The binder covered a largely helical surface of its target, a HigA family addiction module antitoxin from Sphingopyxis. That surface combined exposed hydrophobic side chains with polar and charged groups, and the binder was a 79-residue helical miniprotein.

Target sequence: MSSEAEVESVGTVLRKHILEMGGVKQDELASALGVSRLSVNELLNDKRAVTAPMALRLGHVLGTTPDLWLNLQRDVDLAAARKRFGAEIAALAILRQPQTQEQVIAPFEELFAEADET

Starting binder: MKEVLKKFDKDALEIIKDYVSKKISKIQLKLIHIAFKLQDKDMSEEKRKEYKEMRKKLNKEEKKLQKVLEYTKEEIRAQ

Co-folded model of the target and the binder:
């Protein structure tokens, strides 16, 4: 459907990596996070969005930065919005021409590689 | 590294921030996978050593990228 459709939700990551591969039960995750079993169930089924407080809890418990969880949620939200409103957004006037990732990332990677070669 | 980031304006730094953050996320998902693989009691010693070496390399790469992310955020605030 969309070229950006390979977006994993928070629930998918938690179910695959924590429950299935890690053998962690929902009760154990809820206890570790300090939240209700219902809250964990809602996270696993993508019925509850990840907020900053929850991202902080997840990062602490699972040994990640909170950004991992917030980035997953943001990407899911953006993908859904593009699917739902894409044609409408494409019809809007452009007031400022943005820099592209190509204009920024390639030069950044070249300079970063040079600095990293210590 | 901070000097590299000063060559970019605020709009470019926001793009760099997102790019680096996503690279970190990919590494962290691999680390989660490795952590749970290492809990497998039936894993051979050879495979276990292989996972431990992968974990060491990924931790080192993540630490470097986390520094880059910190410096990028600092530069955005400074500009």
């Amino acid at each position: 459907m969309s070229s950006e459709a390979e977006v994993e939700s928070v629930g998918t990551v938690l179910r695959k990596h924590i429950l299935e591969m890690g053998g962690v039960k929902q009760d154990e995750l809820a206890s570790a996070l300090g939240v209700s079993r219902l809250s964990v169930n809602e996270l696993l089924n993508d019925k509850r969005a990840v907020t900053a407080p929850m991202a902080l809890r997840l990062g602490h418990v699972l040994g990640t930065t909170p950004d991992l969880w917030l980035n997953l949620q943001r990407d899911v939200d953006l993908a859904a919005a593009r699917k739902r409103f894409g044609a409408e957004i494409a019809a809007l006037a452009i007031l400022r021409q943005p820099q592209t990732q190509e204009q920024v990332i390639a030069p950044f990677e070249e300079l970063f590689a040079e600095a990293d070669e210590t | 590294m901070k000097e590299v980031l000063k060559k970019f304006d605020k709009d470019a730094l926001e793009i760099i921030k997102d790019y680096v953050s996503k690279k970190i996320s990919k590494i962290q998902l691999k680390l989660i996978h490795i952590a749970f693989k290492l809990q497998d009691k039936d894993m051979s010693e050879e495979k276990r050593k292989e996972y431990k070496e992968m974990r060491k390399k990924l931790n080192k790469e993540e630490k470097k990228l986390q520094k880059v992310l910190e410096y990028t955020k600092e530069e955005i605030r400074a500009q």

The binder's second helix made most of the contacts. Its early turns lay against target Val104, Ile105 and Phe108, its middle passed Asn71, Arg74 and Asp75, and its later turns reached His17 and Met21.

All structures were computed, and every effect on binding given here is a prediction from an interface score rather than a measurement. Each step made one substitution in the current lead, the best binder up to that point.

## Step 1: S25L

S25L was inferior to the starting design by the score. Binder Ser25, in the second helix, had rested against target Leu68, whereas leucine reached Leu72. Binder Ser21 lost its hydrogen bond to Asn71, and binder Gln28 and Leu29 stopped packing on Thr64 and Leu68, respectively. The larger side chain probably crowded the helix out of position.

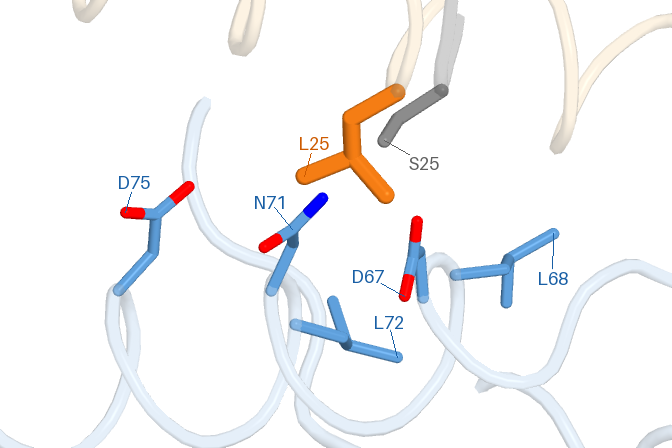
Close-up of S25L near target Leu68, Asn71 and Leu72, with the old side chain gray, the new one orange and target residues blue. In every panel, a dashed line is a polar contact in that particular model; a bond that most other predictions lack is treated as absent in the text.

## Step 2: K22R

By the score, K22R was superior, and it became the current lead. Like lysine, arginine formed a salt bridge with target Asp75 while lying near the like-charged Arg74. Its broad guanidinium group may have paired better with the carboxylate. Elsewhere, binder Leu29 gained contact with target His17, and binder Phe36 lost contact with Met21.

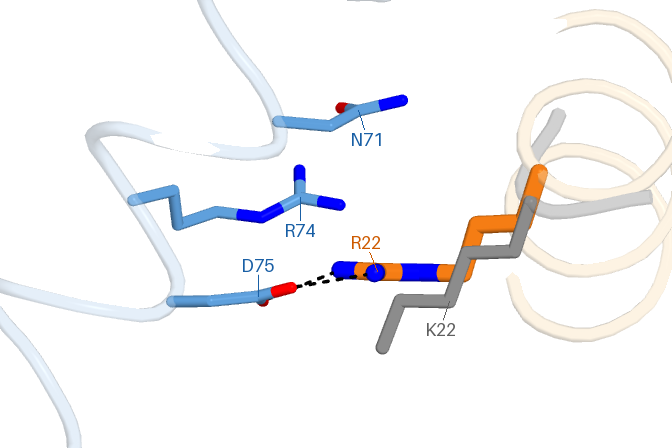
Close-up of K22R with target Asn71, Arg74 and Asp75.

## Step 3: R22Q

R22Q proved inferior by the score. Glutamine packed on target Asn71 and hydrogen-bonded to Asp75, but could not form a salt bridge. Pairing with Asp75 apparently mattered more than escaping the repulsion of Arg74, so the binder kept Arg22.

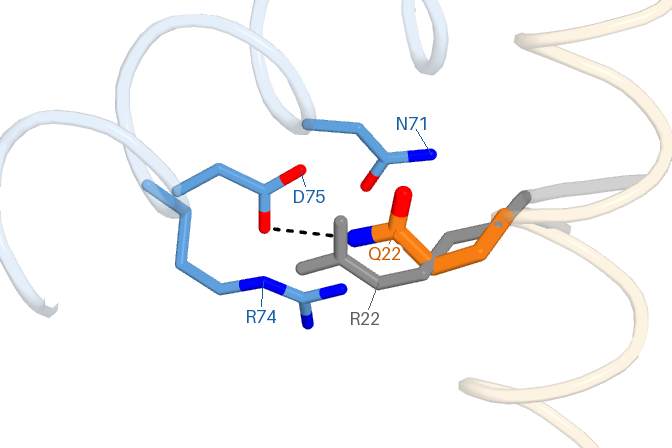
Close-up of R22Q with target Asn71, Arg74 and Asp75.

## Step 4: H33D

H33D gave a superior score and was carried forward alongside Arg22. Binder His33, farther along the second helix, had packed on target Met21. Aspartate preserved that contact and added a hydrogen bond to His17, while binder Leu29 gained packing on Val13. A carboxylate is a strong acceptor, which plausibly suited the target's imidazole ring.

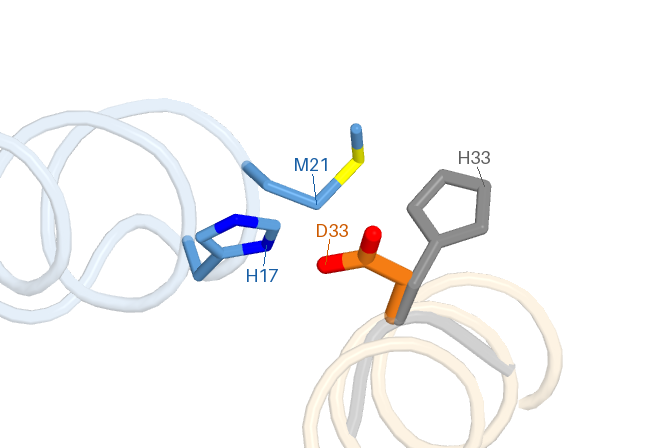
Close-up of H33D with target His17 and Met21.

## Step 5: Q28E

Q28E left the score essentially unchanged and was not adopted. Both residues packed on target Thr64 and hydrogen-bonded to the side chain and backbone of Thr65. Glutamate added packing on Thr65, but neither that nor its charge brought an evident benefit.

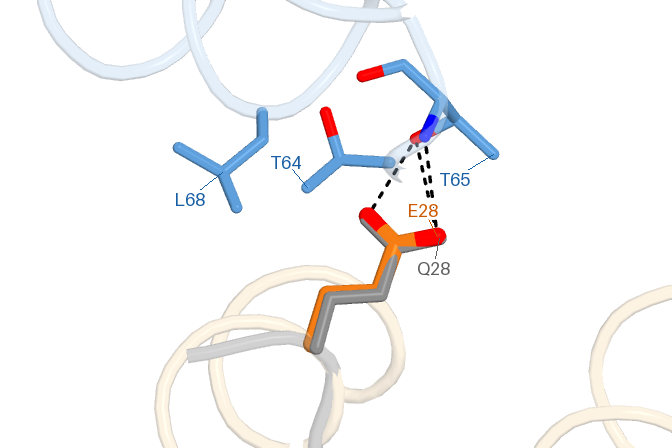
Close-up of Q28E with target Thr64, Thr65 and Leu68.

## Step 6: I15L

With I15L, the score was comparable, and the lead stayed. Binder Ile15, early in the second helix, had touched target Gln99, Gln101, Val104 and Ile105; leucine retained only Val104. The salt bridge between binder Lys23 and target Glu109 also disappeared. The contacts did not explain why these losses cost so little.

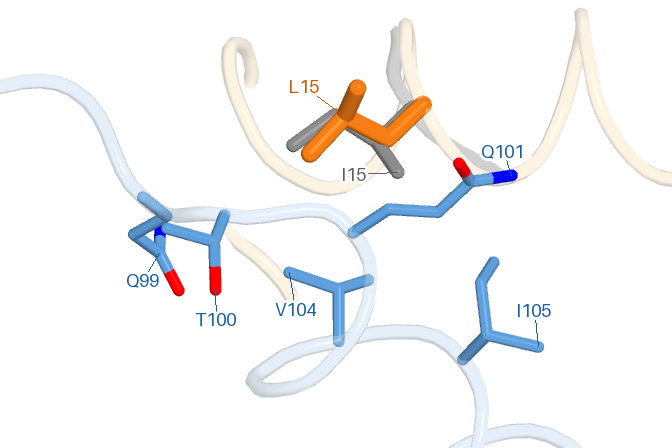
Close-up of I15L with target Gln99, Gln101, Val104 and Ile105.

## Step 7: D33S

The score rated D33S far inferior. Serine only grazed target His17, giving up both aspartate's hydrogen bond and its packing on Met21. Binder Phe36 regained Met21, without making up the difference. A short, neutral hydroxyl seemed a poor replacement for the carboxylate.

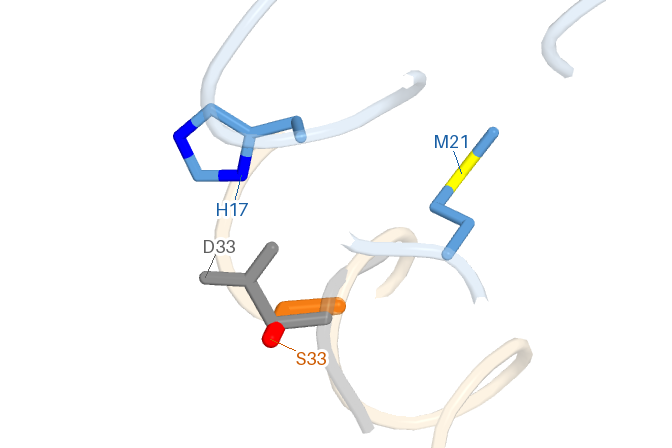
Close-up of D33S with target His17 and Met21.

## Step 8: I32M

I32M was inferior to the current lead by the score. Binder Ile32 had sat loosely beside target His17, Ile18, Leu62 and Thr64, and methionine packed on Ile18 and Leu62. The added contact did not explain the decline, though immobilizing a long, flexible side chain can carry a cost.

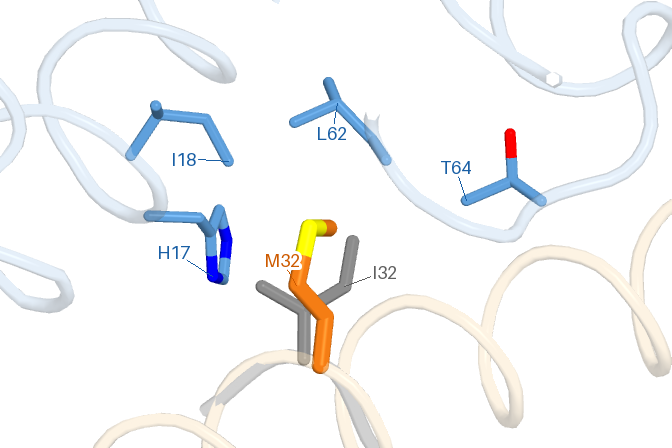
Close-up of I32M with target His17, Ile18, Leu62 and Thr64.

## Step 9: D33N

D33N also scored as inferior. Asparagine, nearly the same shape as aspartate, kept the hydrogen bond to target His17 and the packing on Met21. The comparison suggested that the negative charge itself helped, perhaps by strengthening the bond to histidine.

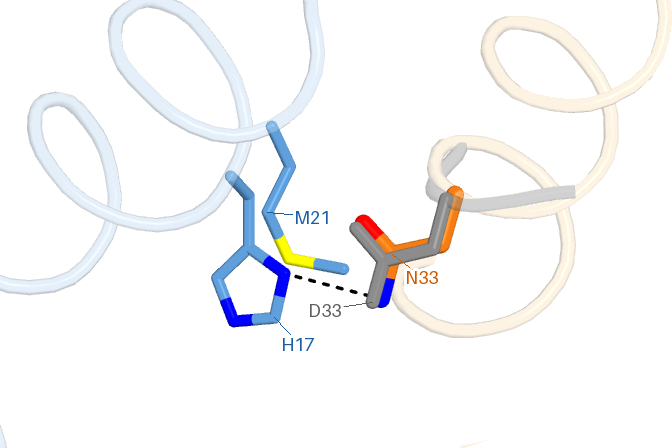
Close-up of D33N with target His17 and Met21.

## Step 10: D11K

The charge reversal D11K was inferior by the score. Binder Asp11, near the beginning of the second helix, had formed a salt bridge with Arg96 in a target loop. Lysine still touched Arg96, but put two positive charges together, the likely cause of the decline. Binder Asp9 also lost its hydrogen bond to Gln99.

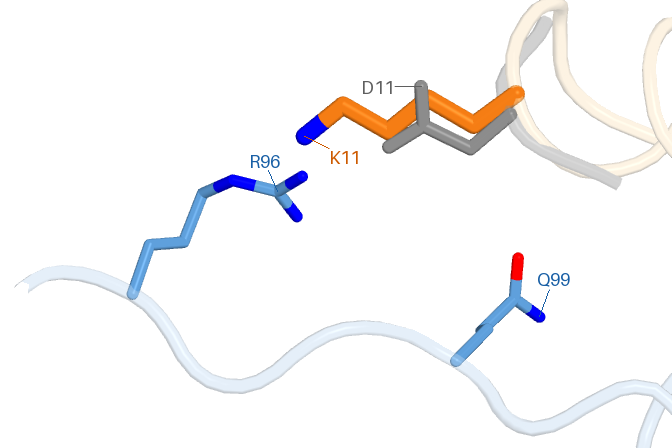
Close-up of D11K with target Arg96 and Gln99.

## Step 11: M43L

M43L made no appreciable difference to the score and was set aside. Neither side chain at this binder loop position touched the target consistently. Binder Lys37 gained contact with target Met21, to no visible advantage.

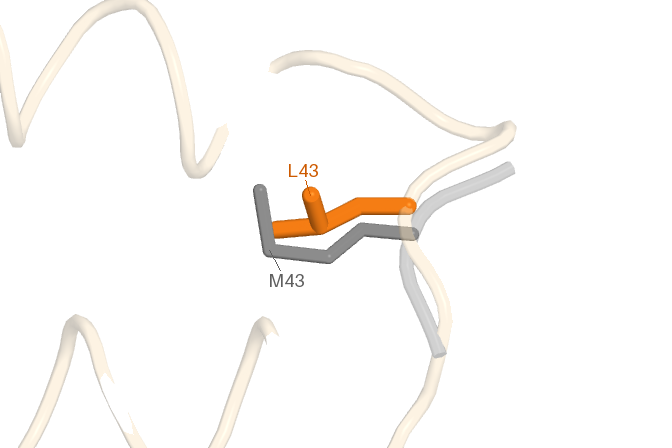
Close-up of M43L, with no target residue near enough to be drawn.

## Step 12: D33Y

For D33Y, the score was inferior. Tyrosine packed on target Met21 but lacked the hydrogen bond to His17, and binder Leu29 lost contact with Val13. Aromatic bulk apparently could not replace the acidic group.

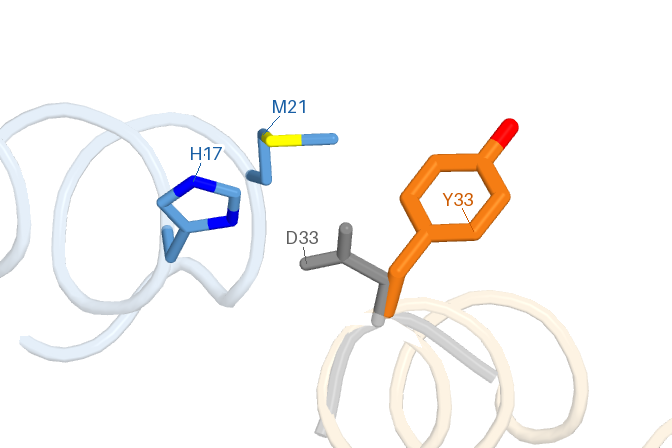
Close-up of D33Y with target His17 and Met21.

## Step 13: D33R

D33R likewise received an inferior score. Arginine preserved packing on target Met21 but made no hydrogen bond to His17. This fitted the inference that the site preferred a negative charge, and the binder retained Asp33.

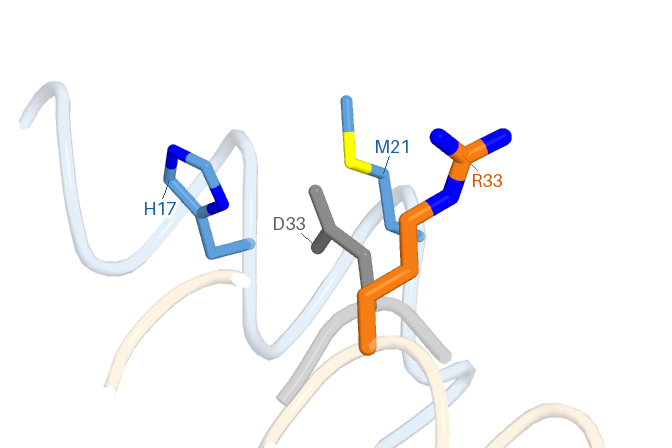
Close-up of D33R with target His17 and Met21.

## Step 14: Y19W

Y19W was level with the current lead by the score and did not replace it. Tryptophan packed on target Ile105, Phe108 and Glu109, as tyrosine had, but lost the hydrogen bond to Glu109. Binder Val20 and Lys23 lost their respective contacts with Phe108 and Glu109, while Lys37 gained Met21. The preserved aromatic packing may have been what counted.

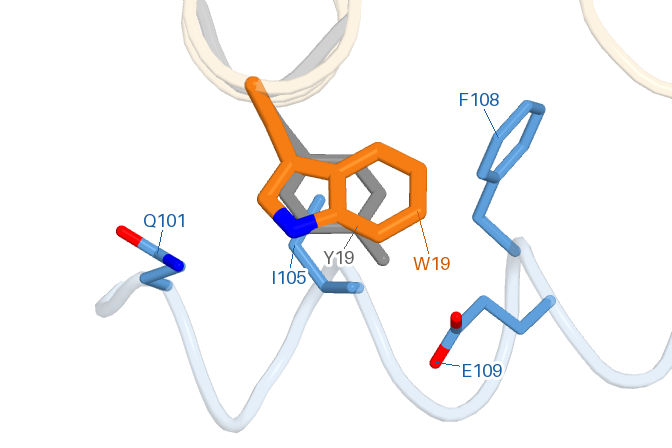
Close-up of Y19W with target Ile105, Phe108 and Glu109.

## Step 15: I32N

I32N came out far inferior by the score. Where isoleucine had made only glancing contacts, asparagine hydrogen-bonded to the backbone of target His17. Binder Phe36, however, lost Ile18 and Val24 while gaining Met21. A polar amide probably suited the hydrophobic surroundings poorly and disturbed the neighboring ring.

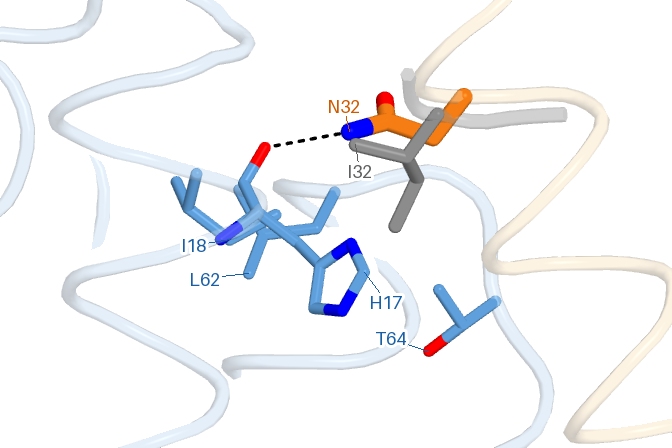
Close-up of I32N with target His17, Ile18, Leu62 and Thr64.

## Step 16: S25G

S25G was superior by the score and became the current lead. Glycine scarcely touched target Leu68, on which serine had packed, yet binder Phe36 and Lys37 both gained contact with Met21. Together with the leucine result, this suggested a tight spot where removing the side chain let the helix settle against the target.

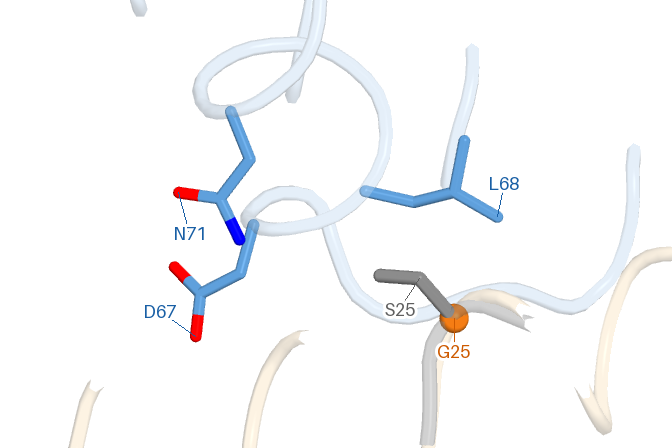
Close-up of S25G with target Asp67, Leu68 and Asn71.

## The resulting design

The best design carried K22R + S25G + H33D. It was far superior to the start by the score, and its interface was predicted with confidence.

Final binder: MKEVLKKFDKDALEIIKDYVSRKIGKIQLKLIDIAFKLQDKDMSEEKRKEYKEMRKKLNKEEKKLQKVLEYTKEEIRAQ

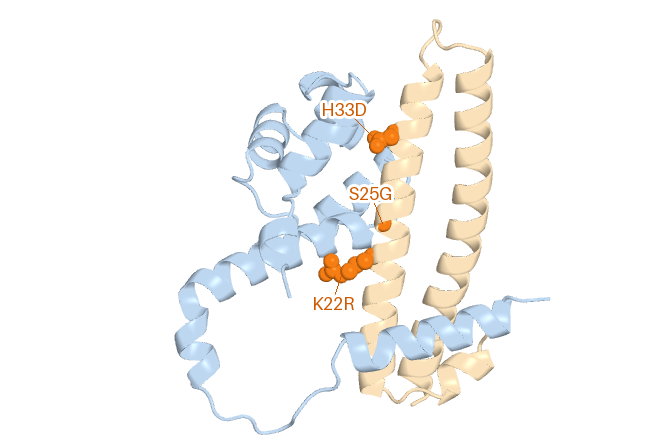
The whole final complex, with the target pale blue, the binder pale orange and side chains that differ from the start as orange spheres.

## What the predictions favored

The modelled interface had hydrophobic packing at both ends. Binder Phe8, Ile15, Ile16 and Tyr19 covered the target patch around Val104 and Phe108, while Leu29 and Phe36 covered the region around Val13, Ile18 and Met21. Of these positions, only 15 and 19 were varied, and they tolerated leucine and tryptophan, respectively.

The predictions favored matched polar partners on the binder: aspartate at 11 for target Arg96, arginine at 22 for Asp75, and aspartate at 33 for His17. Glutamine or glutamate at 28 served Thr65 about equally well. Glycine was preferred at 25, and isoleucine at 32 despite its light contact.

The changes to avoid were bulk at binder position 25, a positive charge at 11, loss of the charge at 22 or 33, and a polar or longer side chain at 32. Extra contacts alone did not ensure stronger predicted binding.